Mutations in a minibinder directed at a terminase small subunit

The target was a terminase small subunit from unclassified Caudoviricetes, possibly a single domain of the protein.

Target sequence: MAVETEDQKRKRLYAAVDALIPYTMANFPNMGNRTPGSIADDVGMIKELEKLSKAAINTLNGIIDSKLEKGELVAKGEHFKMTLQSSTRTALDQTKAKELLAAAGHEESEYMRETDVLTHKYSKA

Starting binder sequence: SNYDGLSPRELLEELREIRRRYDSPSAEELFDVLEELLESFVEADESGSEEAEEKLREVRELLEFFIEKARQAIEIVRSR

Modelled complex:
């Protein structure tokens, strides 16, 4: 009897998750032969799982952050360590930039571009 | 559905509800993996040990990986 080590378990789980793309290709290749409803159900399931996973990460981050203070605590496990890092992210505040450009007399058409996008919207039936 | 603010155990319950609702034989392995991840999340949260915090980080990495793969799969469908 072989007991799975933590490293073997991690590798198995990564491999299983990595197979999601081949699973999608294997289950979606005949989309023209499947009903639109059947395809929508599969995509809807994947989207729900993505949403749940994002929420799980948010809950998990909250738990980790509640045990750490900014810049003060280092958690160290058997194989890895974790530090809480403070960083400043700089990005253009589009709302404020648009306000400043409008105040300077510029129209949005001078700097905003429109792109037509057709997407599939998936929601609970 | 909105999963924000749910505890680890509540998130596991929601995952099992999704599994029952879709009842997809071709997704059984995927659900097995995700349930295992969330079960590890619940166990690590409830234990509170120093080793549990390392486990939480590992769960986070796998969830992030899943999200990237899920987005890739959806984009493949949209690109047809």
């Amino acid at each position: 009897m072989a007991v799975e080590t933590e490293d073997q378990k991690r590798k198995r789980l990564y491999a299983a998750v990595d197979a999601l793309i081949p699973y999608t290709m294997a289950n979606f290749p005949n989309m023209g032969n499947r009903t639109p409803g059947s395809i929508a159900d599969d995509v809807g399931m994947i989207k729900e799982l993505e949403k749940l996973s994002k929420a799980a990460i948010n809950t998990l981050n909250g738990i980790i952050d509640s045990k750490l203070e900014k810049g003060e605590l280092v958690a160290k496990g058997e194989h890895f360590k974790m530090t809480l890092q403070s960083s400043t992210r700089t990005a253009l505040d589009q709302t404020k930039a648009k306000e400043l450009l409008a105040a300077a007399g510029h129209e949005e058409s001078e700097y905003m571009r429109e792109t037509d996008v057709l997407t599939h919207k998936y929601s609970k039936a | 559905s909105n999963y924000d603010g749910l505890s680890p155990r509540e998130l596991l319950e929601e995952l099992r509800e999704i599994r029952r609702r879709y009842d997809s034989p071709s997704a059984e392995e995927l659900f097995d993996v995700l349930e295992e991840l969330l079960e590890s999340f619940v166990e690590a949260d409830e234990s509170g040990s120093e080793e549990a915090e390392e486990k939480l980080r590992e769960v986070r990495e796998l969830l992030e990986f899943f999200i990237e793969k899920a987005r890739q799969a959806i984009e493949i469908v949209r690109s047809r």

All structures and effects described here came from a structure prediction model, and real binding may differ.

The first mutant combined R57→I and Q72→V, and its predicted affinity was about that of the starting binder. Both positions lay in the binder's third helix. R57 had no stable partner, whereas isoleucine reached the target's A75 and M82; valine at 72 gave up the glutamine's contact with the target's I21. Gain and loss may have cancelled. The starting binder remained the template, the best design so far and the basis of the next mutant.

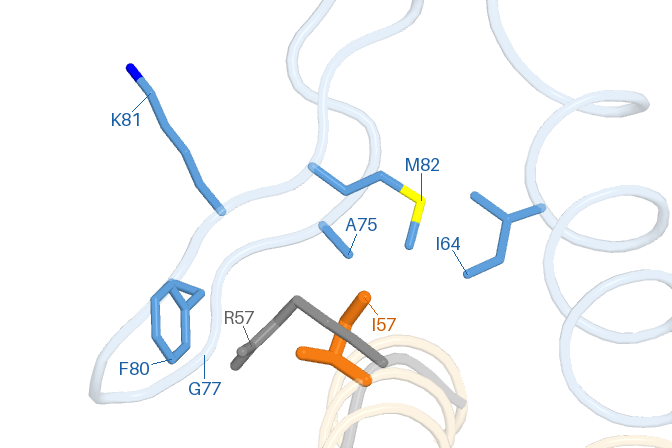
R57→I (old side chain gray, new one orange) near target residues I64, A75 and M82 (blue). Only one of the repeated predictions is pictured each time, with dashes for its possible hydrogen bonds; the text goes by what most predictions agree on, which may be fewer bonds.

A27→D with V59→F was predicted to impair binding severely. In the binder's second helix, A27 had rested against the target's Y23 and M45, and in the third, V59 had met the target's L60. The mutant could not be placed reliably and was discarded. A charge beside nonpolar groups or an oversized ring could each have been responsible.

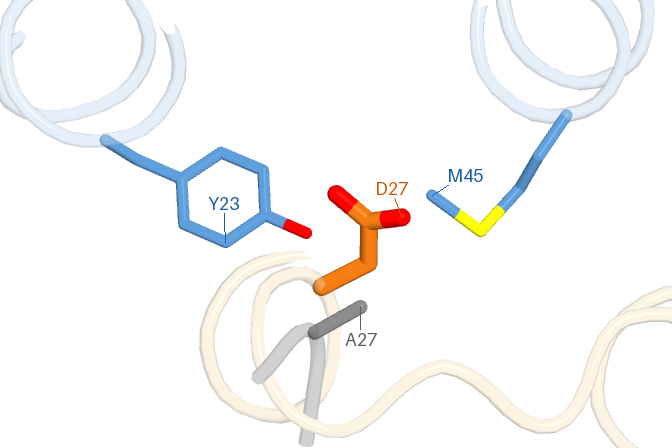
A27→D, laid onto the template's pose, with target residues Y23 and M45.

E58→M, in the third helix, left predicted affinity essentially unchanged. The glutamate had sat close to the like charge of the target's E6, while methionine lay along the target's K9 and R10. Removing an apparent repulsion brought no clear benefit, perhaps because water already screened it, and the template kept E58.

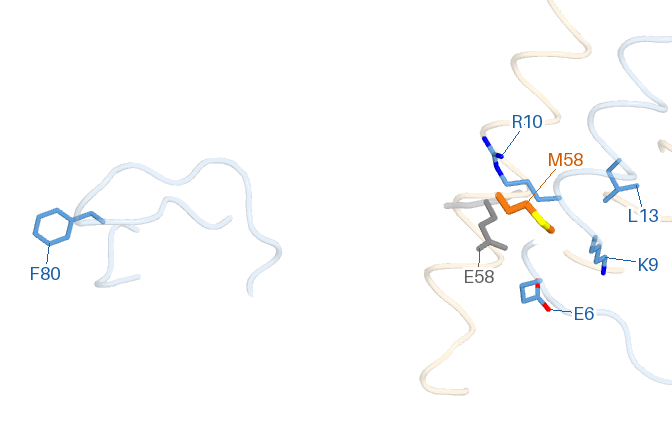
E58→M with target residues E6, K9 and R10.

With K69→F and R80→I, predicted affinity fell sharply. The binder's K69, in the third helix, had laid its hydrocarbon stem against the target's V17 and L20 and formed a salt bridge with D18. The terminal R80 had touched the target's M31. No dependable complex emerged, and neither mutation was kept. Phenylalanine could not form the salt bridge, a plausible cause, although both mutations removed a positive charge.

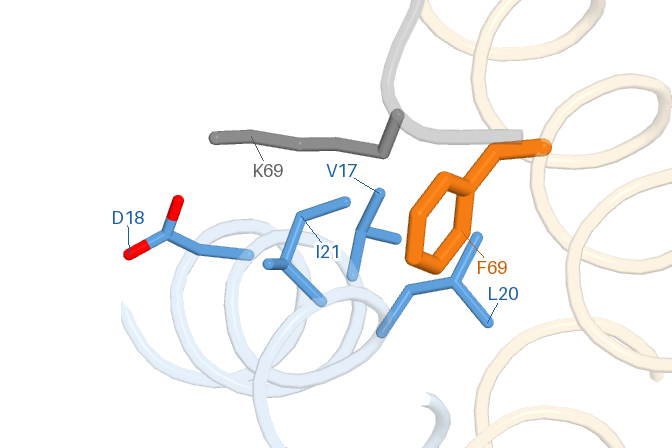
K69→F, laid onto the template's pose, with target residues V17, D18 and L20.

The predicted effect of E14→L together with K55→H was strongly negative. E14, in the binder's first helix, had only grazed the target's L52, but K55, in the third, had formed a salt bridge with the target's E6. Histidine is shorter and mostly uncharged, so it would probably replace lysine poorly. The mutant's position on the target was uncertain, however, and the cause stayed unresolved. The template was retained.

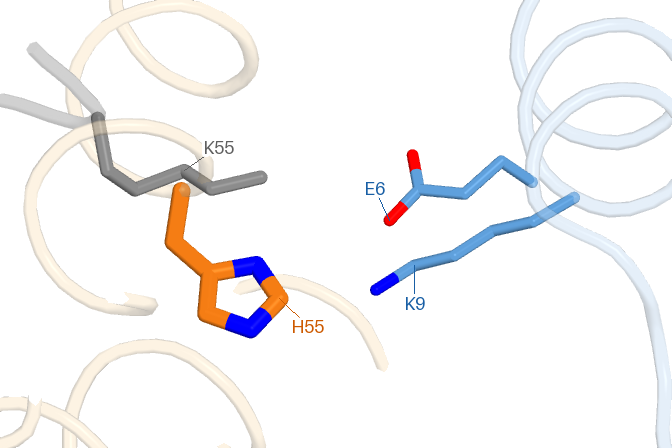
K55→H with target residues E6 and K9.

A73→L was predicted to improve binding. Alanine at this third-helix position had reached only the target's T24; leucine kept that contact and extended to M25 and I46. The larger hydrophobic side chain probably filled space left vacant between two target helices. A few contacts shifted elsewhere, including a new one between the binder's L30 and the target's L20. This mutant became the template.

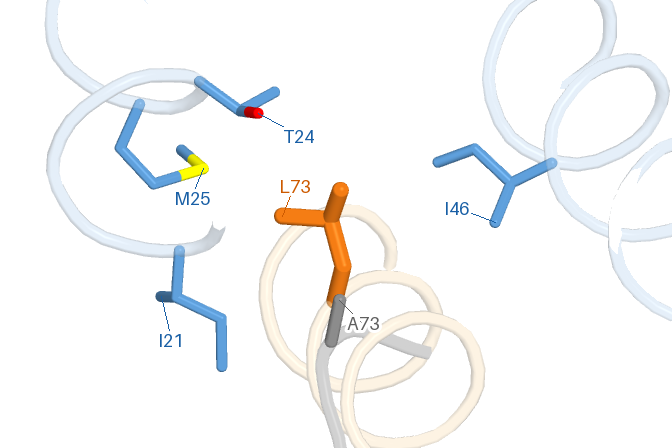
A73→L with target residues T24, M25 and I46.

When D4→E and L30→I were introduced, predicted affinity increased. In the binder's N-terminal loop, D4 had hardly reached the target's A55 and N58, whereas the longer glutamate rested on A55 and hydrogen-bonded to N58. In the second helix, position 30 exchanged the target's L20 and T24 for F28, and the neighboring binder residue E29 took up contact with the target's L20 and Y23. Better reach in the loop, resettling of the helix, or both could explain the gain. Both mutations entered the template.

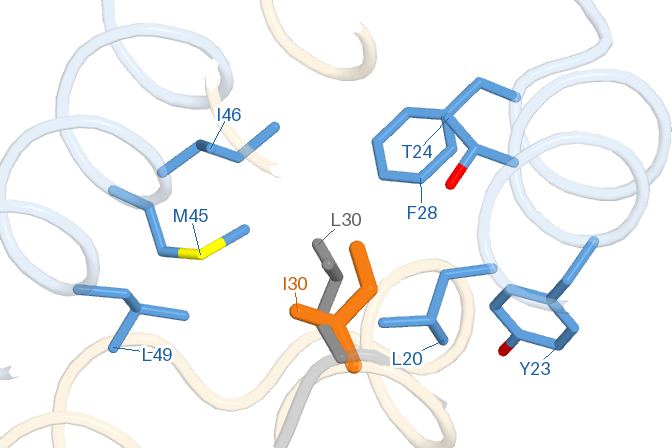
L30→I with target residues L20, Y23, T24 and F28.

Predicted affinity decreased steeply with E64→M. The third-helix glutamate had only skimmed the target's I57, and methionine made fuller contact with it. Elsewhere, though, the binder's E29 lost the target's L20 and Y23, and the binder's P8 lost the target's I63. The local contacts did not explain so large a penalty, which may have reflected a change in how the binder sat. E64 was kept.

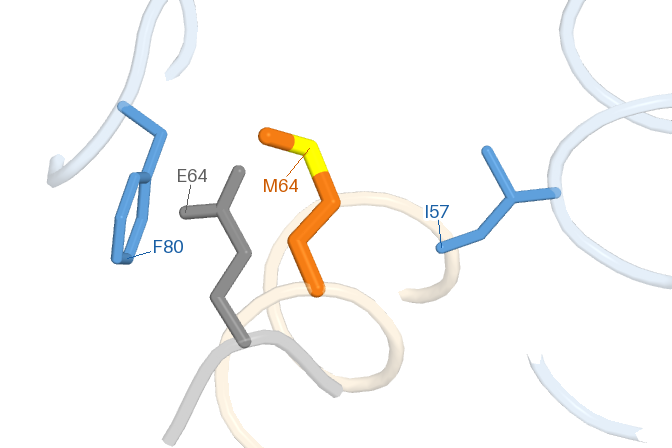
E64→M with target residues I57 and F80.

F66→K was predicted to impair binding greatly. From the middle of the third helix, the phenylalanine had contacted the target's V17, L20 and L49, a hydrophobic patch spanning two helices. The lysine mutant yielded no trustworthy complex and was dropped. It had probably sacrificed a broad nonpolar surface while placing a charge where burial was costly.

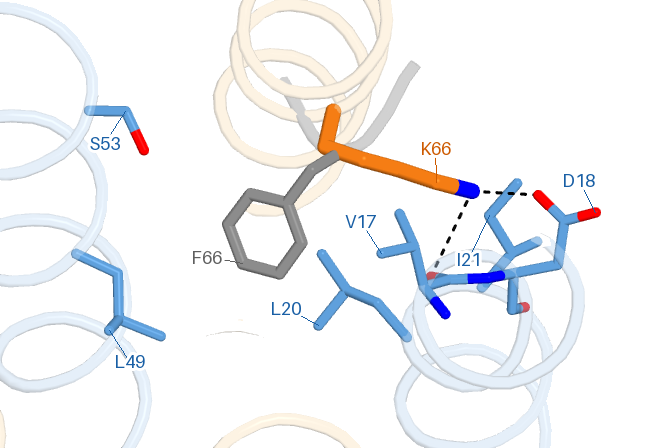
F66→K with target residues V17, L20 and L49.

For Y3→F with L62→K, the predicted effect was large and negative. Phenylalanine in the binder's N-terminal loop still lay against the target's K51 and L52 but lacked the hydroxyl that had hydrogen-bonded to E48. In the third helix, L62 had fitted against the target's L13 and Y14, where lysine found no steady partner. Either the polar or the hydrophobic loss could have dominated, and neither mutation was carried forward.

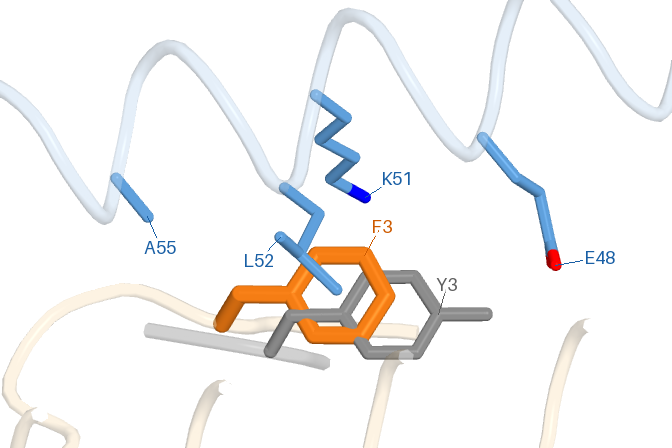
Y3→F with target residues E48, K51 and L52.

V59→I made no appreciable difference to predicted affinity. Both side chains contacted the target's L60, suggesting that this third-helix site had room for an extra carbon but gained little from it. The template kept valine.

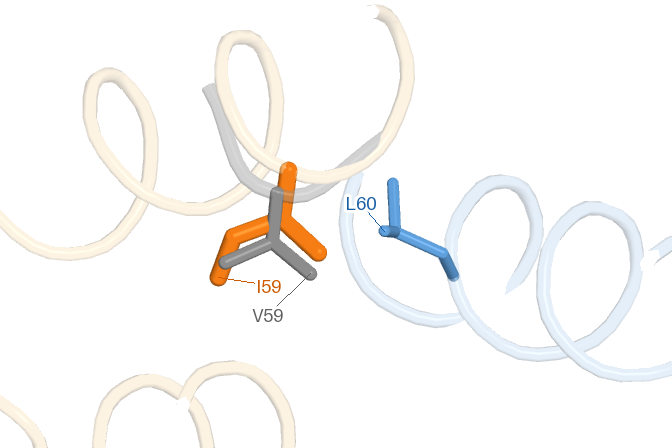
V59→I with target residue L60.

Predicted affinity fell when A70→S was paired with R80→F. At position 70 in the third helix, serine, like alanine, only brushed the target's I46 and E50. The larger change was at the binder's C-terminus, where R80 had lain against the target's M25 and hydrogen-bonded to the backbones of M25 and M31; phenylalanine touched P29 instead. Losing these bonds was a likely cause, though serine may have contributed, since it favors helices less than alanine does. The template was unchanged.

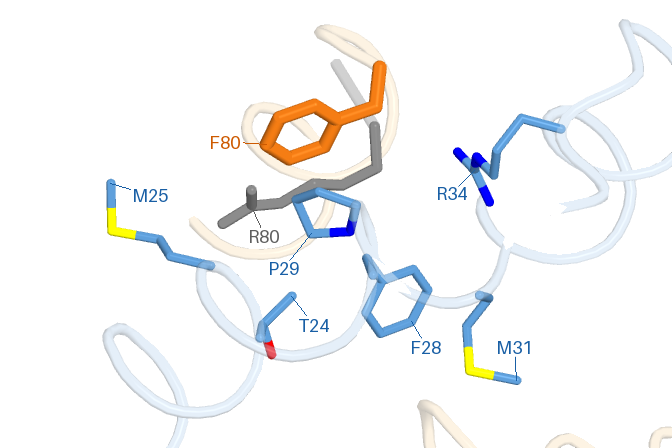
R80→F with target residues M25, P29 and M31.

Y22→V and F66→L together were predicted to impair binding drastically. Y22, in the binder's first helix, had hydrogen-bonded to the target's D42 and leaned on M45, while F66 had covered the target's V17, L20 and L49. The mutant had no well-defined placement and was set aside. Both replacements were hydrophobic but smaller, so lost reach at either site, or the missing tyrosine hydroxyl, might have been responsible.

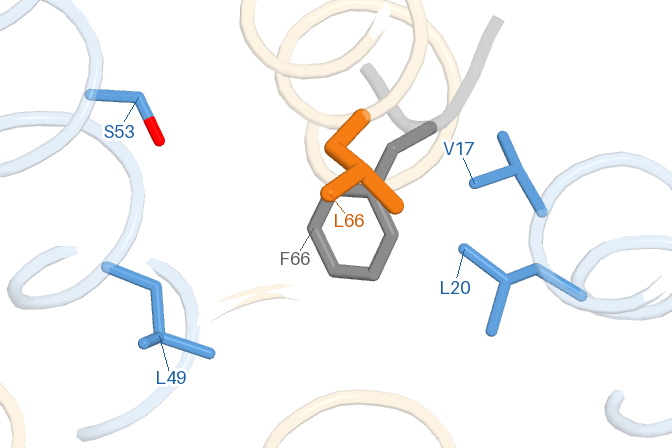
F66→L with target residues V17, L20 and L49.

With K69→W, predicted affinity decreased markedly, and no convincing complex was obtained. In the template, the lysine contacted the target's V17 and I21 and paired with D18. This single mutation echoed the earlier mutant containing K69→F, suggesting that a rigid, uncharged ring could not stand in for a flexible stem with a positive tip. K69 was retained.

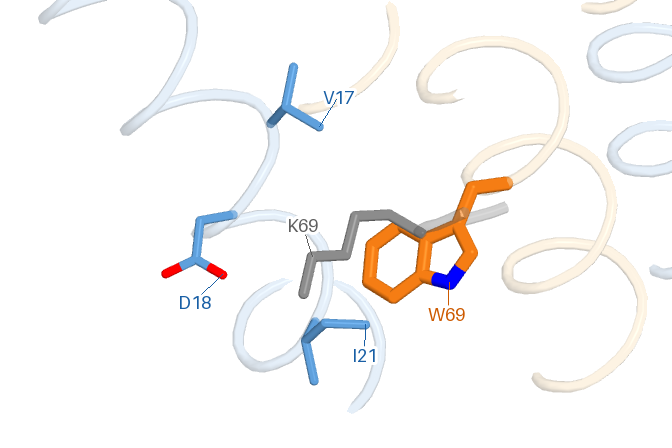
K69→W, laid onto the template's pose, with target residues V17, D18 and I21.

The third-helix pair L63→V and R71→K had a strongly negative predicted effect. L63 had met the target's I57, and R71 had formed a salt bridge with the target's E50 despite the nearby positive K54. Both mutations preserved chemical class but shortened the side chain, and valine also suits helices less well than leucine. With the mutant's placement uncertain, these remained only possible causes, and the template stood.

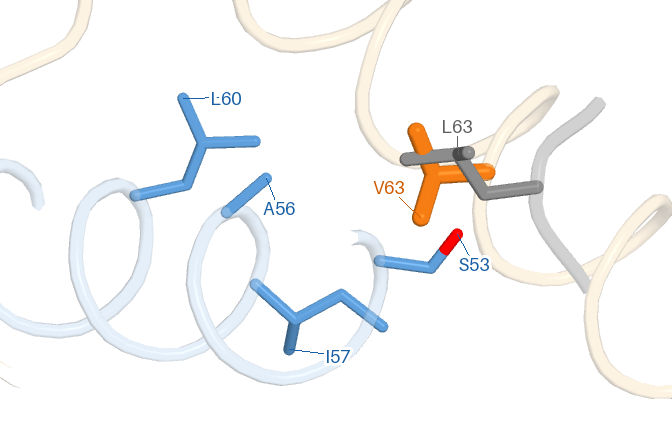
L63→V with target residues S53, A56, I57 and L60.

Y3→R with F41→V made predicted affinity fall a long way. The binder's Y3 had engaged the target's E48, K51 and L52, and F41, in the second helix, had spread across the target's A56, T59, L60 and I63. Neither replacement held a steady contact. The binder shifted, and its E4 lost the target's A55 and N58. The two rings may have helped hold it in register, although their shares could not be separated. Both were kept.

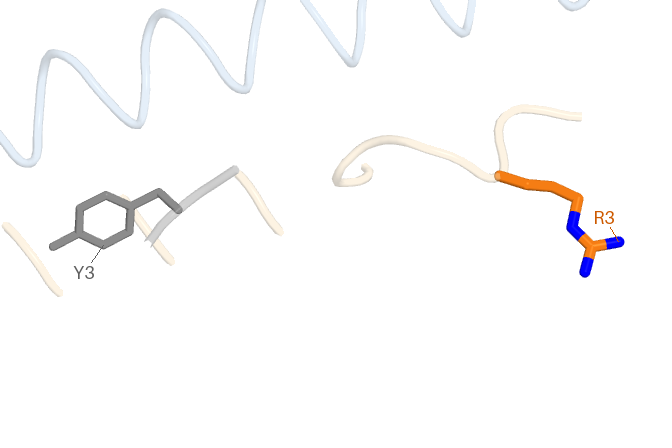
Y3→R, with the template binder laid onto the new pose and no target residue close enough to be drawn.

L73→R was predicted to impair binding substantially. Leucine in the template lay among the target's L20, I21, T24 and I46. Arginine kept T24 and I46, touched Y23 and formed a salt bridge with D42, but left L20 and I21. The new ion pair apparently could not repay the lost hydrophobic contact and the cost of drawing a charge out of water. Leucine, which had also surpassed alanine, stayed.

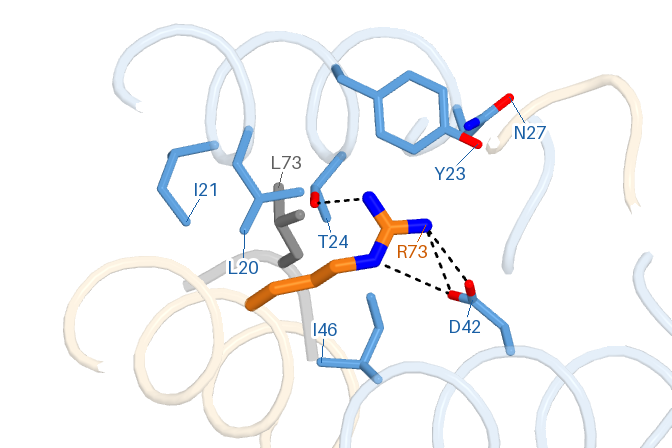
L73→R with target residues L20, I21, T24, D42 and I46.

The predicted effect of F65→I was negative. In the third helix, the ring had spanned the target's Y14, V17 and D18, whereas isoleucine reached only V17. The salt bridge between the binder's K69 and the target's D18 also disappeared. The ring's breadth probably served both to cover the target helix and to support neighboring contacts, and F65 was retained.

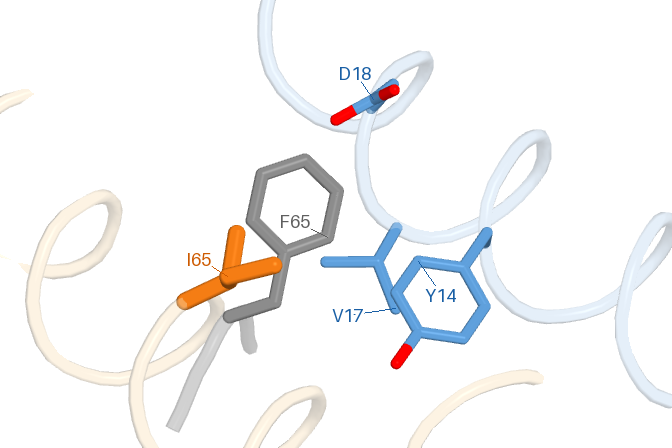
F65→I with target residues Y14, V17 and D18.

On introducing L34→Y and L37→Y into the second helix, predicted affinity fell heavily. Tyrosine at 34 kept the leucine's contact with the target's L49, added L52 and hydrogen-bonded to S53 and the L49 backbone. Position 37 moved from the target's L13 to K9. Meanwhile the binder's Y22 lost its hydrogen bond to the target's D42, and E29 left the target's L20. The bulkier rings may have disturbed the wider fit, and they were not adopted.

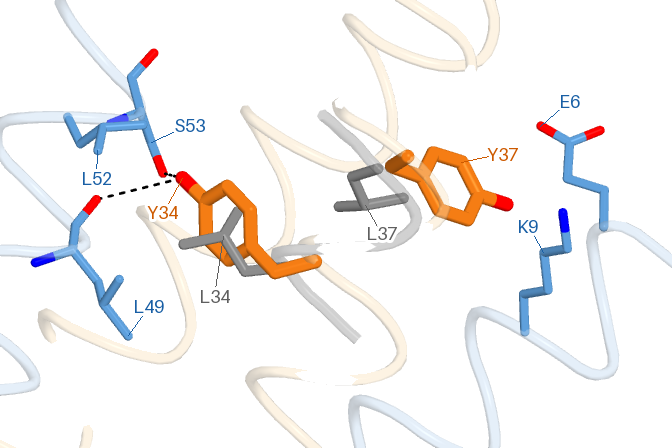
L34→Y and L37→Y, with the template binder laid onto the new pose, near target residues K9, L49, L52 and S53.

The best design overall carried D4→E, L30→I and A73→L. Its interface was modelled with confidence, and its predicted affinity was far above that of the starting binder.

Final binder sequence: SNYEGLSPRELLEELREIRRRYDSPSAEEIFDVLEELLESFVEADESGSEEAEEKLREVRELLEFFIEKARQLIEIVRSR

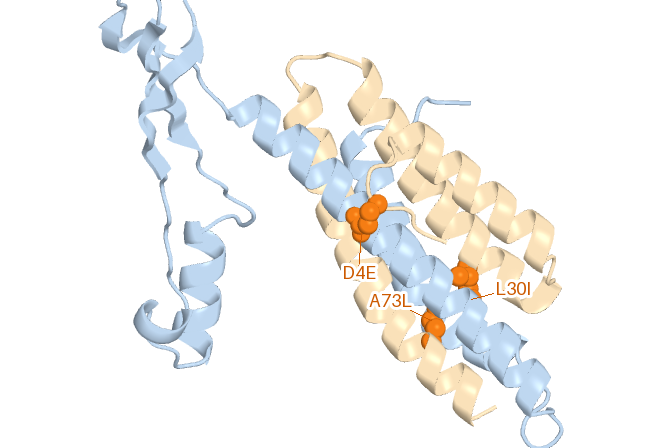
The final complex, with the target pale blue, the binder pale orange and the mutated side chains as orange spheres.

Against this target, the predictions favored a hydrophobic face on the binder's third helix, fitted closely to the target's helices. Single mutations supported phenylalanine at binder position 65 over the target's Y14 and V17, phenylalanine at 66 against V17, L20 and L49, and leucine at 73 among L20, I21, T24 and I46. They also favored lysine at 69, paired with the target's D18, and glutamate over methionine at 64. Valine and isoleucine served about equally at 59.

Paired mutations gave less specific support for the binder's E4 and I30, the aromatic Y3, Y22 and F41, the leucines at 34, 37, 62 and 63, and the positive K55, R71 and R80. The predictions disfavored charges at hydrophobic sites, smaller replacements for interface rings, and bulky aromatics in place of K69 or the L34 and L37 pair. A new local contact, even a salt bridge or hydrogen bond, brought no predicted benefit when it cost too much of the surrounding fit.